The target was CSON001848, a protein from Culicoides biting midges; the sequence used may represent only one domain. Its site was largely helical, with a band of hydrophobic side chains bordered by loops and charged residues.

Target sequence: MENNENTSSPLNTKSAVKEQLKKFYFTEKDRLDSFKHWPFDDKSPCNIAKMAEAGFFWCGNEREIDSAACFLCNKHLDGWEEEDDPWLEHSKHAPQCLFAKTGKPEGELTVEEILNIFETMLKNFVERKFTGEKMLVKKMVEQKRKELTKSMFR

Starting binder, a 69-residue minibinder: MKLHKKFLKKNKKIVILAADDDDDISEEEKLKKIQKQFNKIKEEYRKEKVDKESVKIIRDTMKKILKQL

Nothing was measured in the laboratory: every structure and every outcome was computed.

The binder's second helix lay along target Leu115, Phe118 and Leu122, and its third across target Phe24, Phe26 and Phe118. The loop between them ran beside target Leu109 and Val111. Each round made replacements in the incumbent, the best design up to that point, and was judged against it.

## Round 1: Y45K+I58F

Binder Tyr45, in the loop, rested on target Val111, while Ile58, in the third helix, sat against target Phe26, Ile114 and Phe118. With Y45K+I58F, the binder's predicted hold on the target loosened greatly.

Both new residues kept those partners, and Phe58 also reached target Leu115, but binder Leu3 and Phe7 left target Val111. A bulky ring at 58 or the missing ring at 45 may have disturbed the fit.

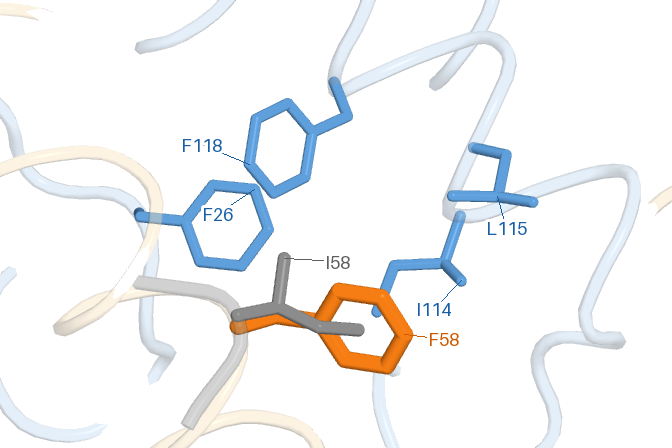
I58F beside target Phe26, Ile114, Leu115 and Phe118, with the old side chain gray, the new one orange and target residues blue. These views use one predicted model apiece and draw its polar contacts as dashes; the discussion ignores those that don't recur across predictions.

## Round 2: I34V+I58N

Binder Ile34, in the second helix, only grazed target Leu122, whereas Ile58 lay among target Phe26, Ile114 and Phe118. With I34V+I58N in place, the binder was predicted to fall far short of the incumbent.

No reliable pose emerged. Burying a polar amide among hydrophobic groups is costly, making Asn58 the likelier cause.

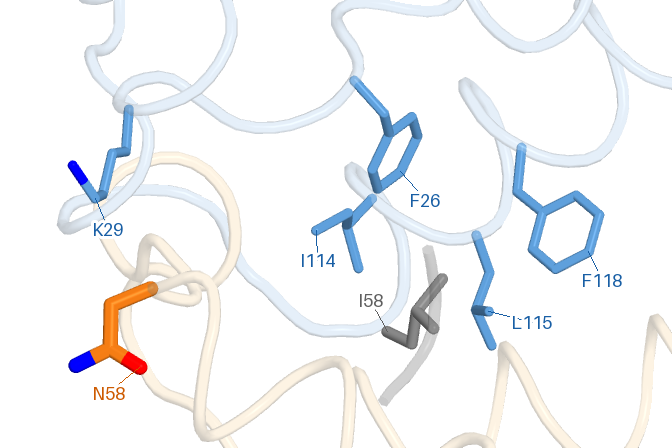
I58N, overlaid on the earlier pose, near target Phe26, Ile114 and Phe118.

## Round 3: F38Q+I41Q

In the binder's second helix, Phe38 covered target Leu115, Phe118 and Glu119, and Ile41 touched target Leu115. For F38Q+I41Q, predicted binding was greatly weakened.

The binder could not be placed with confidence. Glutamines were probably poor cover for this greasy patch, though their separate effects were unknown.

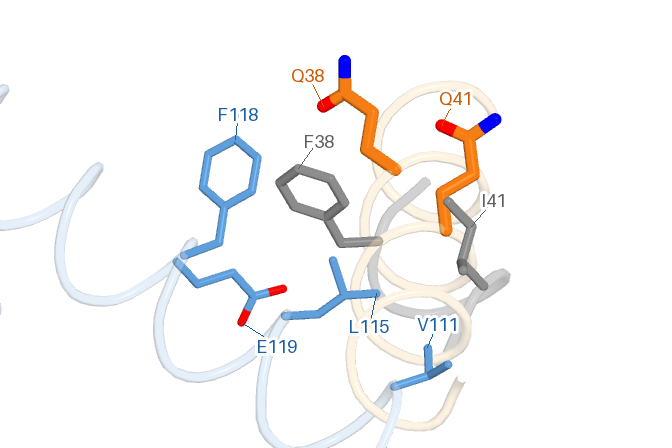
F38Q+I41Q, overlaid on the earlier pose, near target Val111, Leu115, Phe118 and Glu119.

## Round 4: K42N+K52P

Binder Lys42, in the second helix, lay against target Glu112 and Leu115, hydrogen-bonded to Asn116 and formed a salt bridge with Glu119. Binder Lys52, early in the third helix, brushed target Glu106. The K42N+K52P variant was predicted to bind far worse.

Its pose was uncertain. Asparagine lacks lysine's reach and charge, and proline might also have constrained the backbone unfavorably.

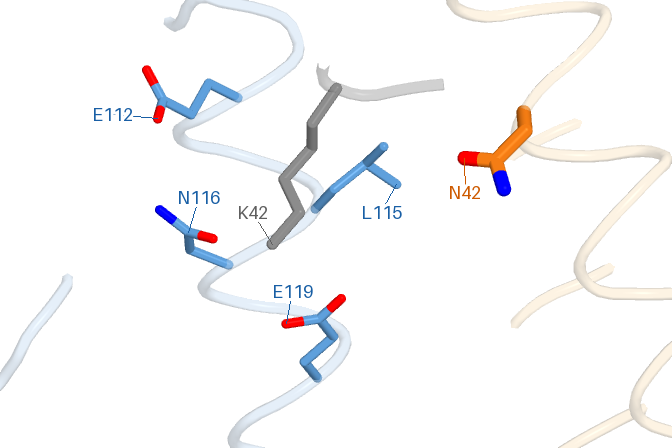
K42N, overlaid on the earlier pose, near target Glu112, Leu115, Asn116 and Glu119.

## Round 5: L31M+L69F

Binder Leu31, in the second helix, touched target Leu122 and Val126, and the terminal Leu69 made a backbone hydrogen bond to target Lys129. With L31M+L69F, the computed hold was essentially unchanged, and the incumbent stayed.

Met31 kept the same partners, while Phe69 preserved the hydrogen bond and reached target Val126. This edge of the site seemed to accept other large hydrophobic residues without rewarding them.

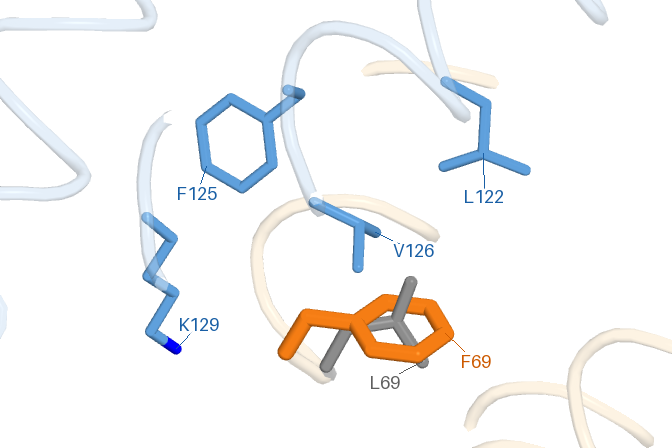
L69F near target Leu122, Phe125, Val126 and Lys129, with the old binder overlaid on the new pose.

## Round 6: Y45K+M62L

Binder Tyr45 rested on target Val111, and Met62, midway along the third helix, met target Phe24, Phe26, Phe118 and Met121. With Y45K+M62L in place, the binder was expected to underperform the incumbent.

Leu62 traded target Phe24 for Leu122. Lys45 still touched target Val111, but binder Leu3 and Phe7 withdrew from it, as in round 1. The recurrence suggested that the tyrosine helped position the first helix.

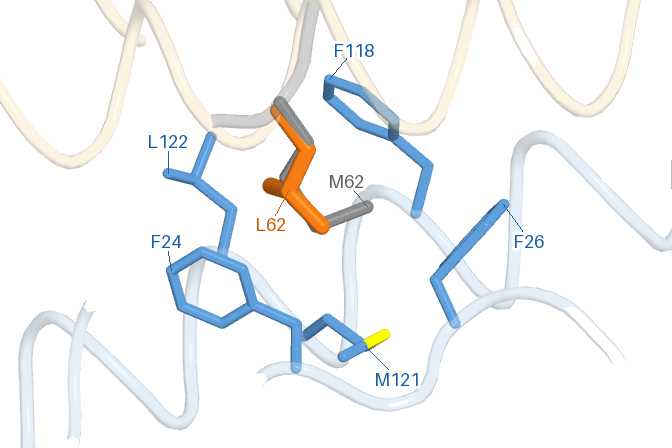
M62L among target Phe24, Phe26, Phe118, Met121 and Leu122.

## Round 7: I34S+F38L

Binder Ile34 skimmed target Leu122, and Phe38 spanned target Leu115, Phe118 and Glu119. For I34S+F38L, predicted binding was weakened relative to the incumbent.

Ser34 made no lasting contact, Leu38 missed target Phe118, and binder Glu27 lost its salt bridge to target Lys129. The smaller side chains probably left the second helix less well seated.

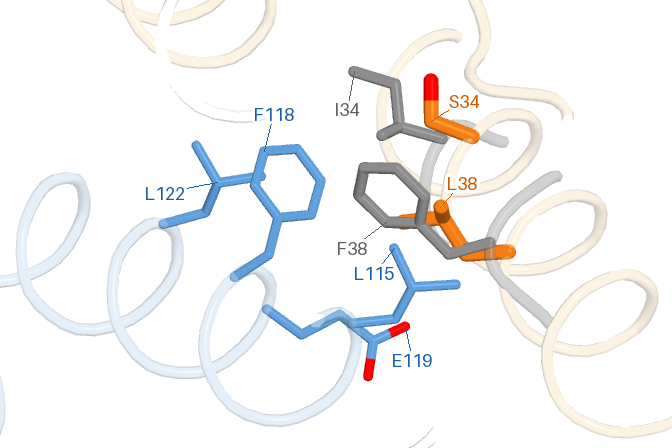
I34S+F38L near target Leu115, Phe118, Glu119 and Leu122.

## Round 8: R46Y+L66Y

Binder Arg46, in the loop, formed a salt bridge with target Glu112. Binder Leu66, late in the third helix, nestled against target Leu21, Phe24 and Phe125. The R46Y+L66Y variant was modelled as binding far worse.

No dependable pose was found. Tyrosine could not supply the charge at 46, and its rigid ring may have crowded the pocket at 66.

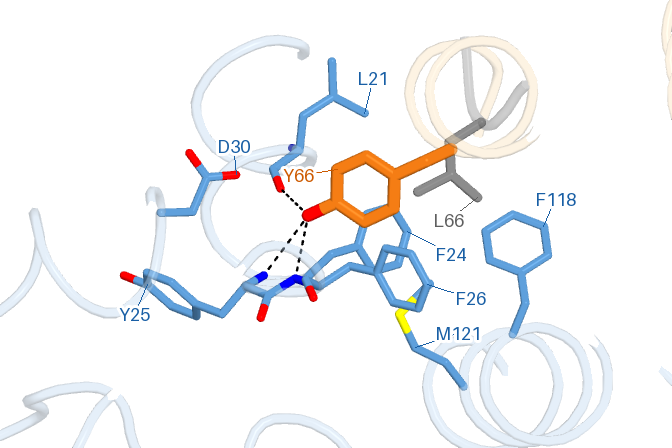
L66Y near target Leu21, Phe24, Phe26 and Met121.

## Round 9: R59K+L66M

Binder Arg59, in the third helix, lay across target Phe24, Phe26 and Thr27 and paired with Asp30. Binder Leu66 touched target Leu21, Phe24 and Phe125. With R59K+L66M, the predicted hold tightened, and this variant became the incumbent.

Lys59 preserved the packing and salt bridge. Met66 kept its partners and added target Leu122, which binder Met62 now also reached. Flexible methionine may have fitted where tyrosine could not, although the gain could be assigned only to the pair.

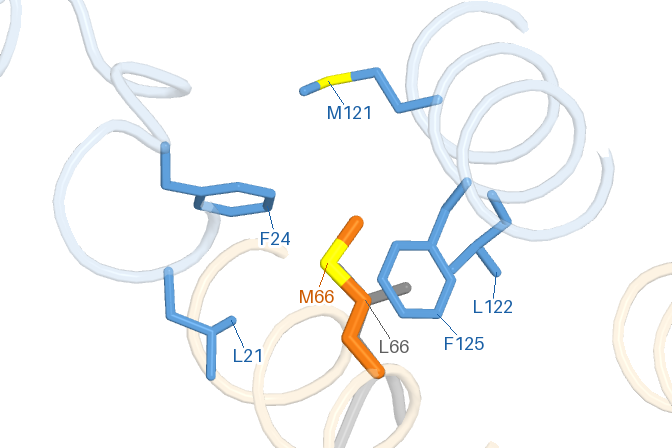
L66M among target Leu21, Phe24, Met121, Leu122 and Phe125.

## Round 10: E48Q+M62L

Binder Glu48, in the loop, made a backbone hydrogen bond with target Val111, and Met62 touched target Phe24, Phe26, Phe118, Met121 and Leu122. With E48Q+M62L in place, the binder was predicted to outbind the incumbent. Both replacements were carried forward, joining R59K+L66M.

Both residues kept their partners, so contacts alone did not explain the gain. Gln48 may have eased repulsion from target Glu108 and Glu112. M62L had also appeared in the weaker variant of round 6, so its effect either depended on context or was masked there by Y45K.

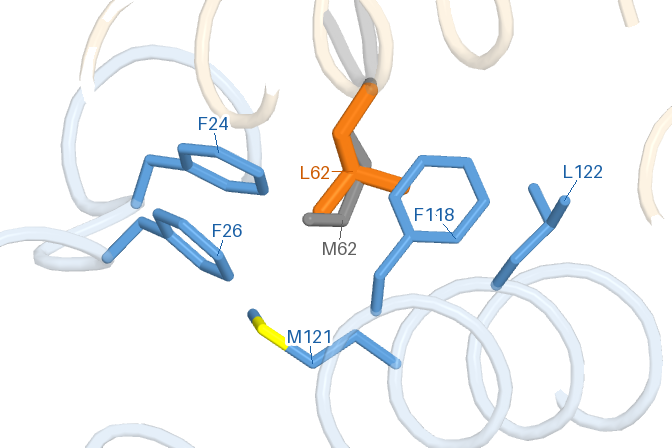
M62L surrounded by target Phe24, Phe26, Phe118, Met121 and Leu122.

## Round 11: F38L+T61I

Binder Phe38 now rested on target Leu115 and Phe118, and Thr61, in the third helix, also touched that phenylalanine. For F38L+T61I, computed binding was greatly weakened.

Both residues retained these contacts, and Leu38 added target Glu119, but binder Phe7 left target Leu115. Replacing a flat ring and enlarging residue 61 may have upset the fit around target Phe118.

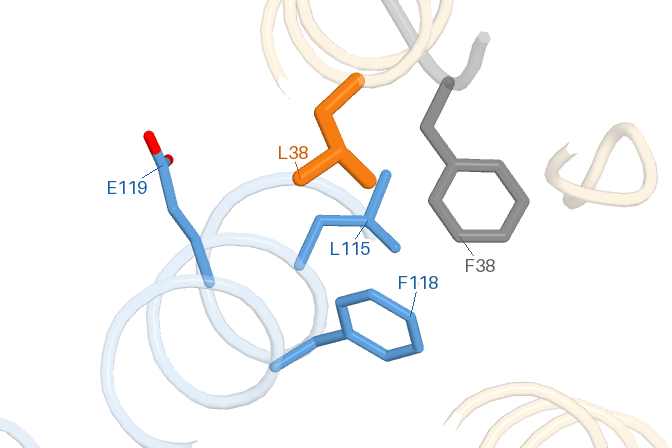
F38L beside target Leu115, Phe118 and Glu119.

## Round 12: Q35K+T61I

Binder Gln35, in the second helix, leaned on target Glu119, and Thr61 on target Phe118. The Q35K+T61I variant was expected to bind far worse.

Lys35 scarcely reached the glutamate despite its complementary charge, while Ile61 kept its contact. T61I was shared with round 11 and so came under suspicion, but the contacts offered no clear explanation.

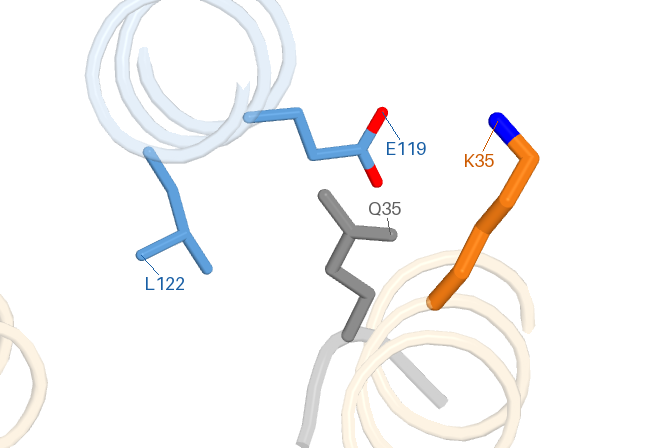
Q35K near target Glu119 and Leu122.

## Round 13: D51N+V55I

Binder Asp51, in the loop, had no persistent target contact; Val55, in the third helix, touched target Phe26 and Glu106. With D51N+V55I, the modelled hold loosened sharply.

Asn51 likewise stayed clear, and Ile55 exchanged target Phe26 for Ile114. The larger side chain may have nudged the helix, or Asp51 may have stabilized the helix's start, as aspartates often do.

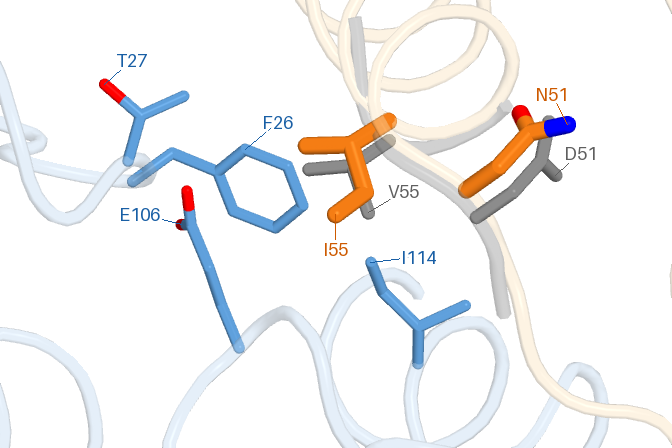
D51N+V55I with target Phe26, Thr27, Glu106 and Ile114.

## Round 14: L3M+F38V

Binder Leu3, in the first helix, touched target Val111, and Phe38 covered target Leu115 and Phe118. With L3M+F38V in place, the binder was predicted to underperform the incumbent.

Met3 made no stable contact, and binder Phe7 left target Leu115. Val38 kept its partners and added target Glu119, but probably covered them less fully than the ring.

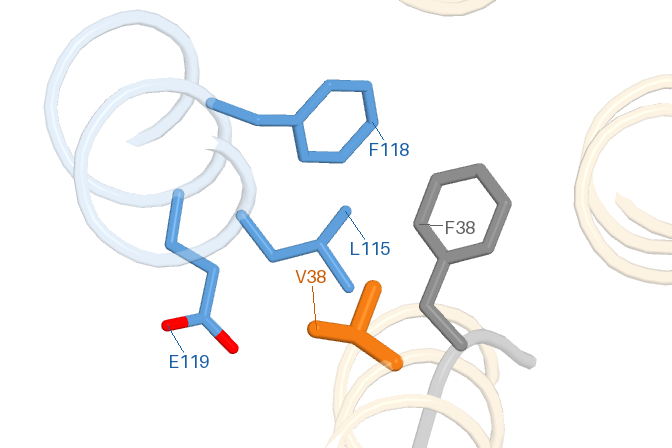
F38V beside target Leu115, Phe118 and Glu119.

## Round 15: I41A+K42I

Binder Ile41 now only grazed target Val111, while Lys42 still engaged target Glu112, Leu115, Asn116 and Glu119. For I41A+K42I, predicted binding fell far below the incumbent's.

As in round 4, a variant lacking Lys42 had no trustworthy pose. Isoleucine could form neither the hydrogen bond nor the salt bridge, and Ala41 may have thinned the binder's own core.

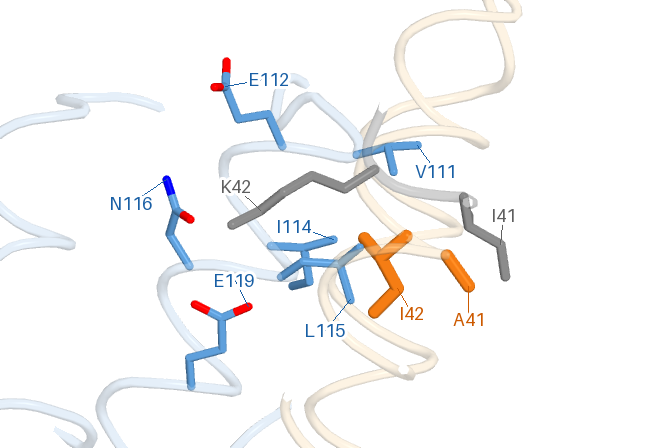
I41A+K42I, overlaid on the earlier pose, near target Val111, Glu112, Leu115, Asn116 and Glu119.

## Round 16: Q35K+L69D

Binder Gln35 touched target Glu119, and the backbone of Leu69 bonded to target Lys129. The Q35K+L69D variant was predicted to bind far worse.

Lys35 again only brushed the glutamate. Asp69 lost steady contact, and binder Ile65 and Lys67 left target Phe118 and Leu21, respectively. Since phenylalanine had been tolerated at 69, hydrophobic bulk may have helped settle this end of the helix.

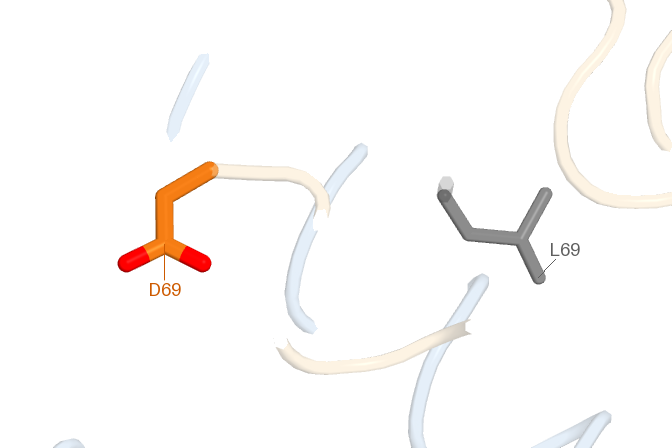
L69D with the old binder overlaid on the new pose and no target residue near enough to draw.

## Round 17: K49D+L62T

Binder Lys49, in the loop, formed a salt bridge with target Glu108, and Leu62 sat among target Phe24, Phe26, Phe118, Met121 and Leu122. With K49D+L62T, the predicted hold slackened greatly.

The pose shifted. Asp49 lost the bridge, Thr62 kept only target Phe26 and Phe118, and binder Glu27 approached the like-charged target Glu127. Charge reversal and an underfilled hydrophobic pocket were both plausible causes.

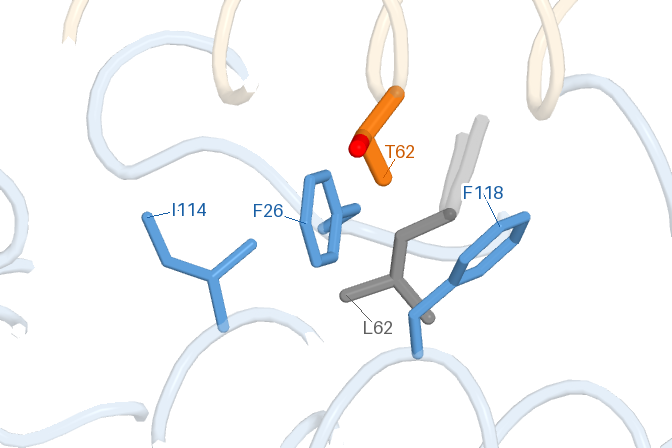
L62T near target Phe26, Ile114 and Phe118, with the old binder overlaid on the new pose.

## Round 18: F7S+V55Y

Binder Phe7, in the first helix, rested on target Leu115, and Val55 on target Phe26 and Glu106. With F7S+V55Y in place, the binder was expected to trail the incumbent by a wide margin.

Ser7 made no lasting contact. Tyr55 reached target Thr27 and Ile114 but, like Ile55, lost Phe26. Binder Lys49 and Val50 also lost their bridge to target Glu108 and packing on target Leu109, respectively, suggesting that bulk at 55 displaced the loop.

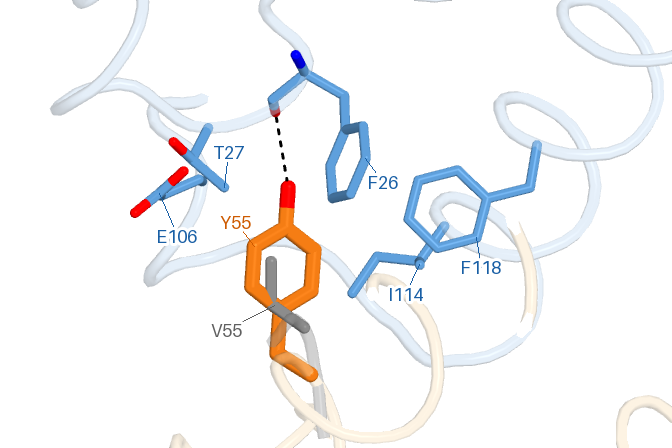
V55Y near target Phe26, Thr27, Glu106, Ile114 and Phe118.

## Round 19: L31V+F38V

Binder Leu31 touched target Leu122, and Phe38 lay on target Leu115 and Phe118. For L31V+F38V, computed binding was weakened relative to the incumbent.

Val31 only skimmed target Leu122 and Val126, apparently too short where methionine had sufficed. Val38 repeated its contacts from round 14, and binder Phe7 again left target Leu115, hinting that the ring at 38 supported it.

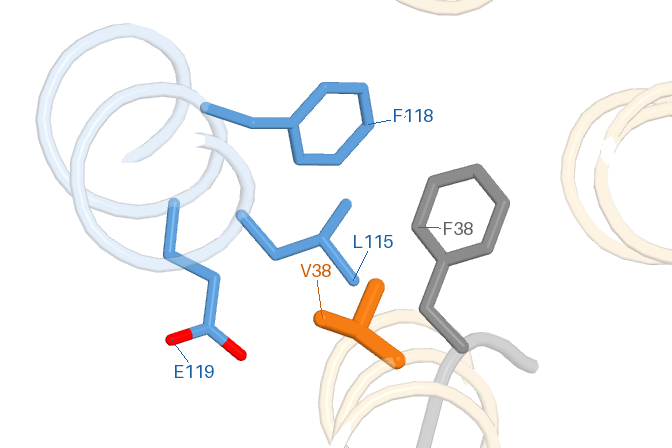
F38V next to target Leu115, Phe118 and Glu119.

## The resulting design

The best design came from round 10 and carried E48Q+R59K+M62L+L66M. It was predicted to bind far better than the starting binder, with a confidently modelled interface.

Final sequence: MKLHKKFLKKNKKIVILAADDDDDISEEEKLKKIQKQFNKIKEEYRKQKVDKESVKIIKDTLKKIMKQL

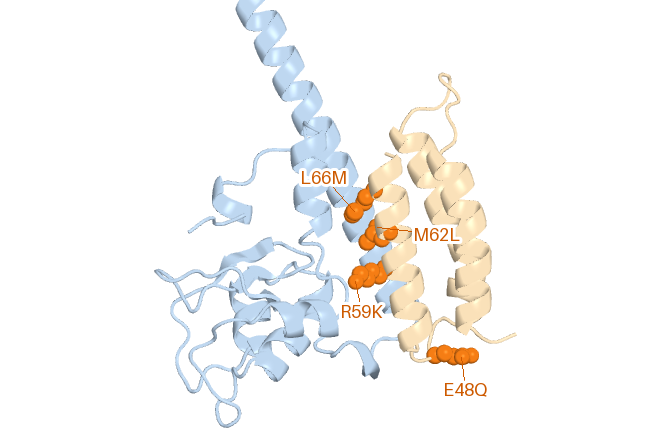
The final complex, with the target pale blue, the binder pale orange and side chains that differ from the start as orange spheres.

## What the target asked of a binder

Replacements always came in pairs, so preferences at single positions remained inferences. The predictions favored closely fitted hydrophobic side chains along the binder's third helix, facing the aromatic cluster of target Phe24, Phe26 and Phe118: compact valine at 55, isoleucine at 58, leucine or methionine at 62 and methionine at 66. On the second helix they favored phenylalanine at 38, over target Leu115 and Phe118, and a long nonpolar residue at 31.

Around this core, the favored design offered positive charge to the target's acids: binder Lys42 to Glu119, Arg46 and Lys47 to Glu112, Lys49 to Glu108 and Lys59 to Asp30. Its loop kept Tyr45 against target Val111, with backbone hydrogen bonds from neutral Gln48 and Val50 to target Val111 and Leu109.

The predictions disfavored variants with polar residues at binder positions 38, 58 or 62, rings at 55, 58 or 66, aspartate at 49 or 69, or any tested replacement of Phe38, Lys42 or Tyr45. Extra hydrophobicity at 61 and extra positive charge at 35 also accompanied predicted losses, so complementary chemistry seemed to help only where the side chain also fitted.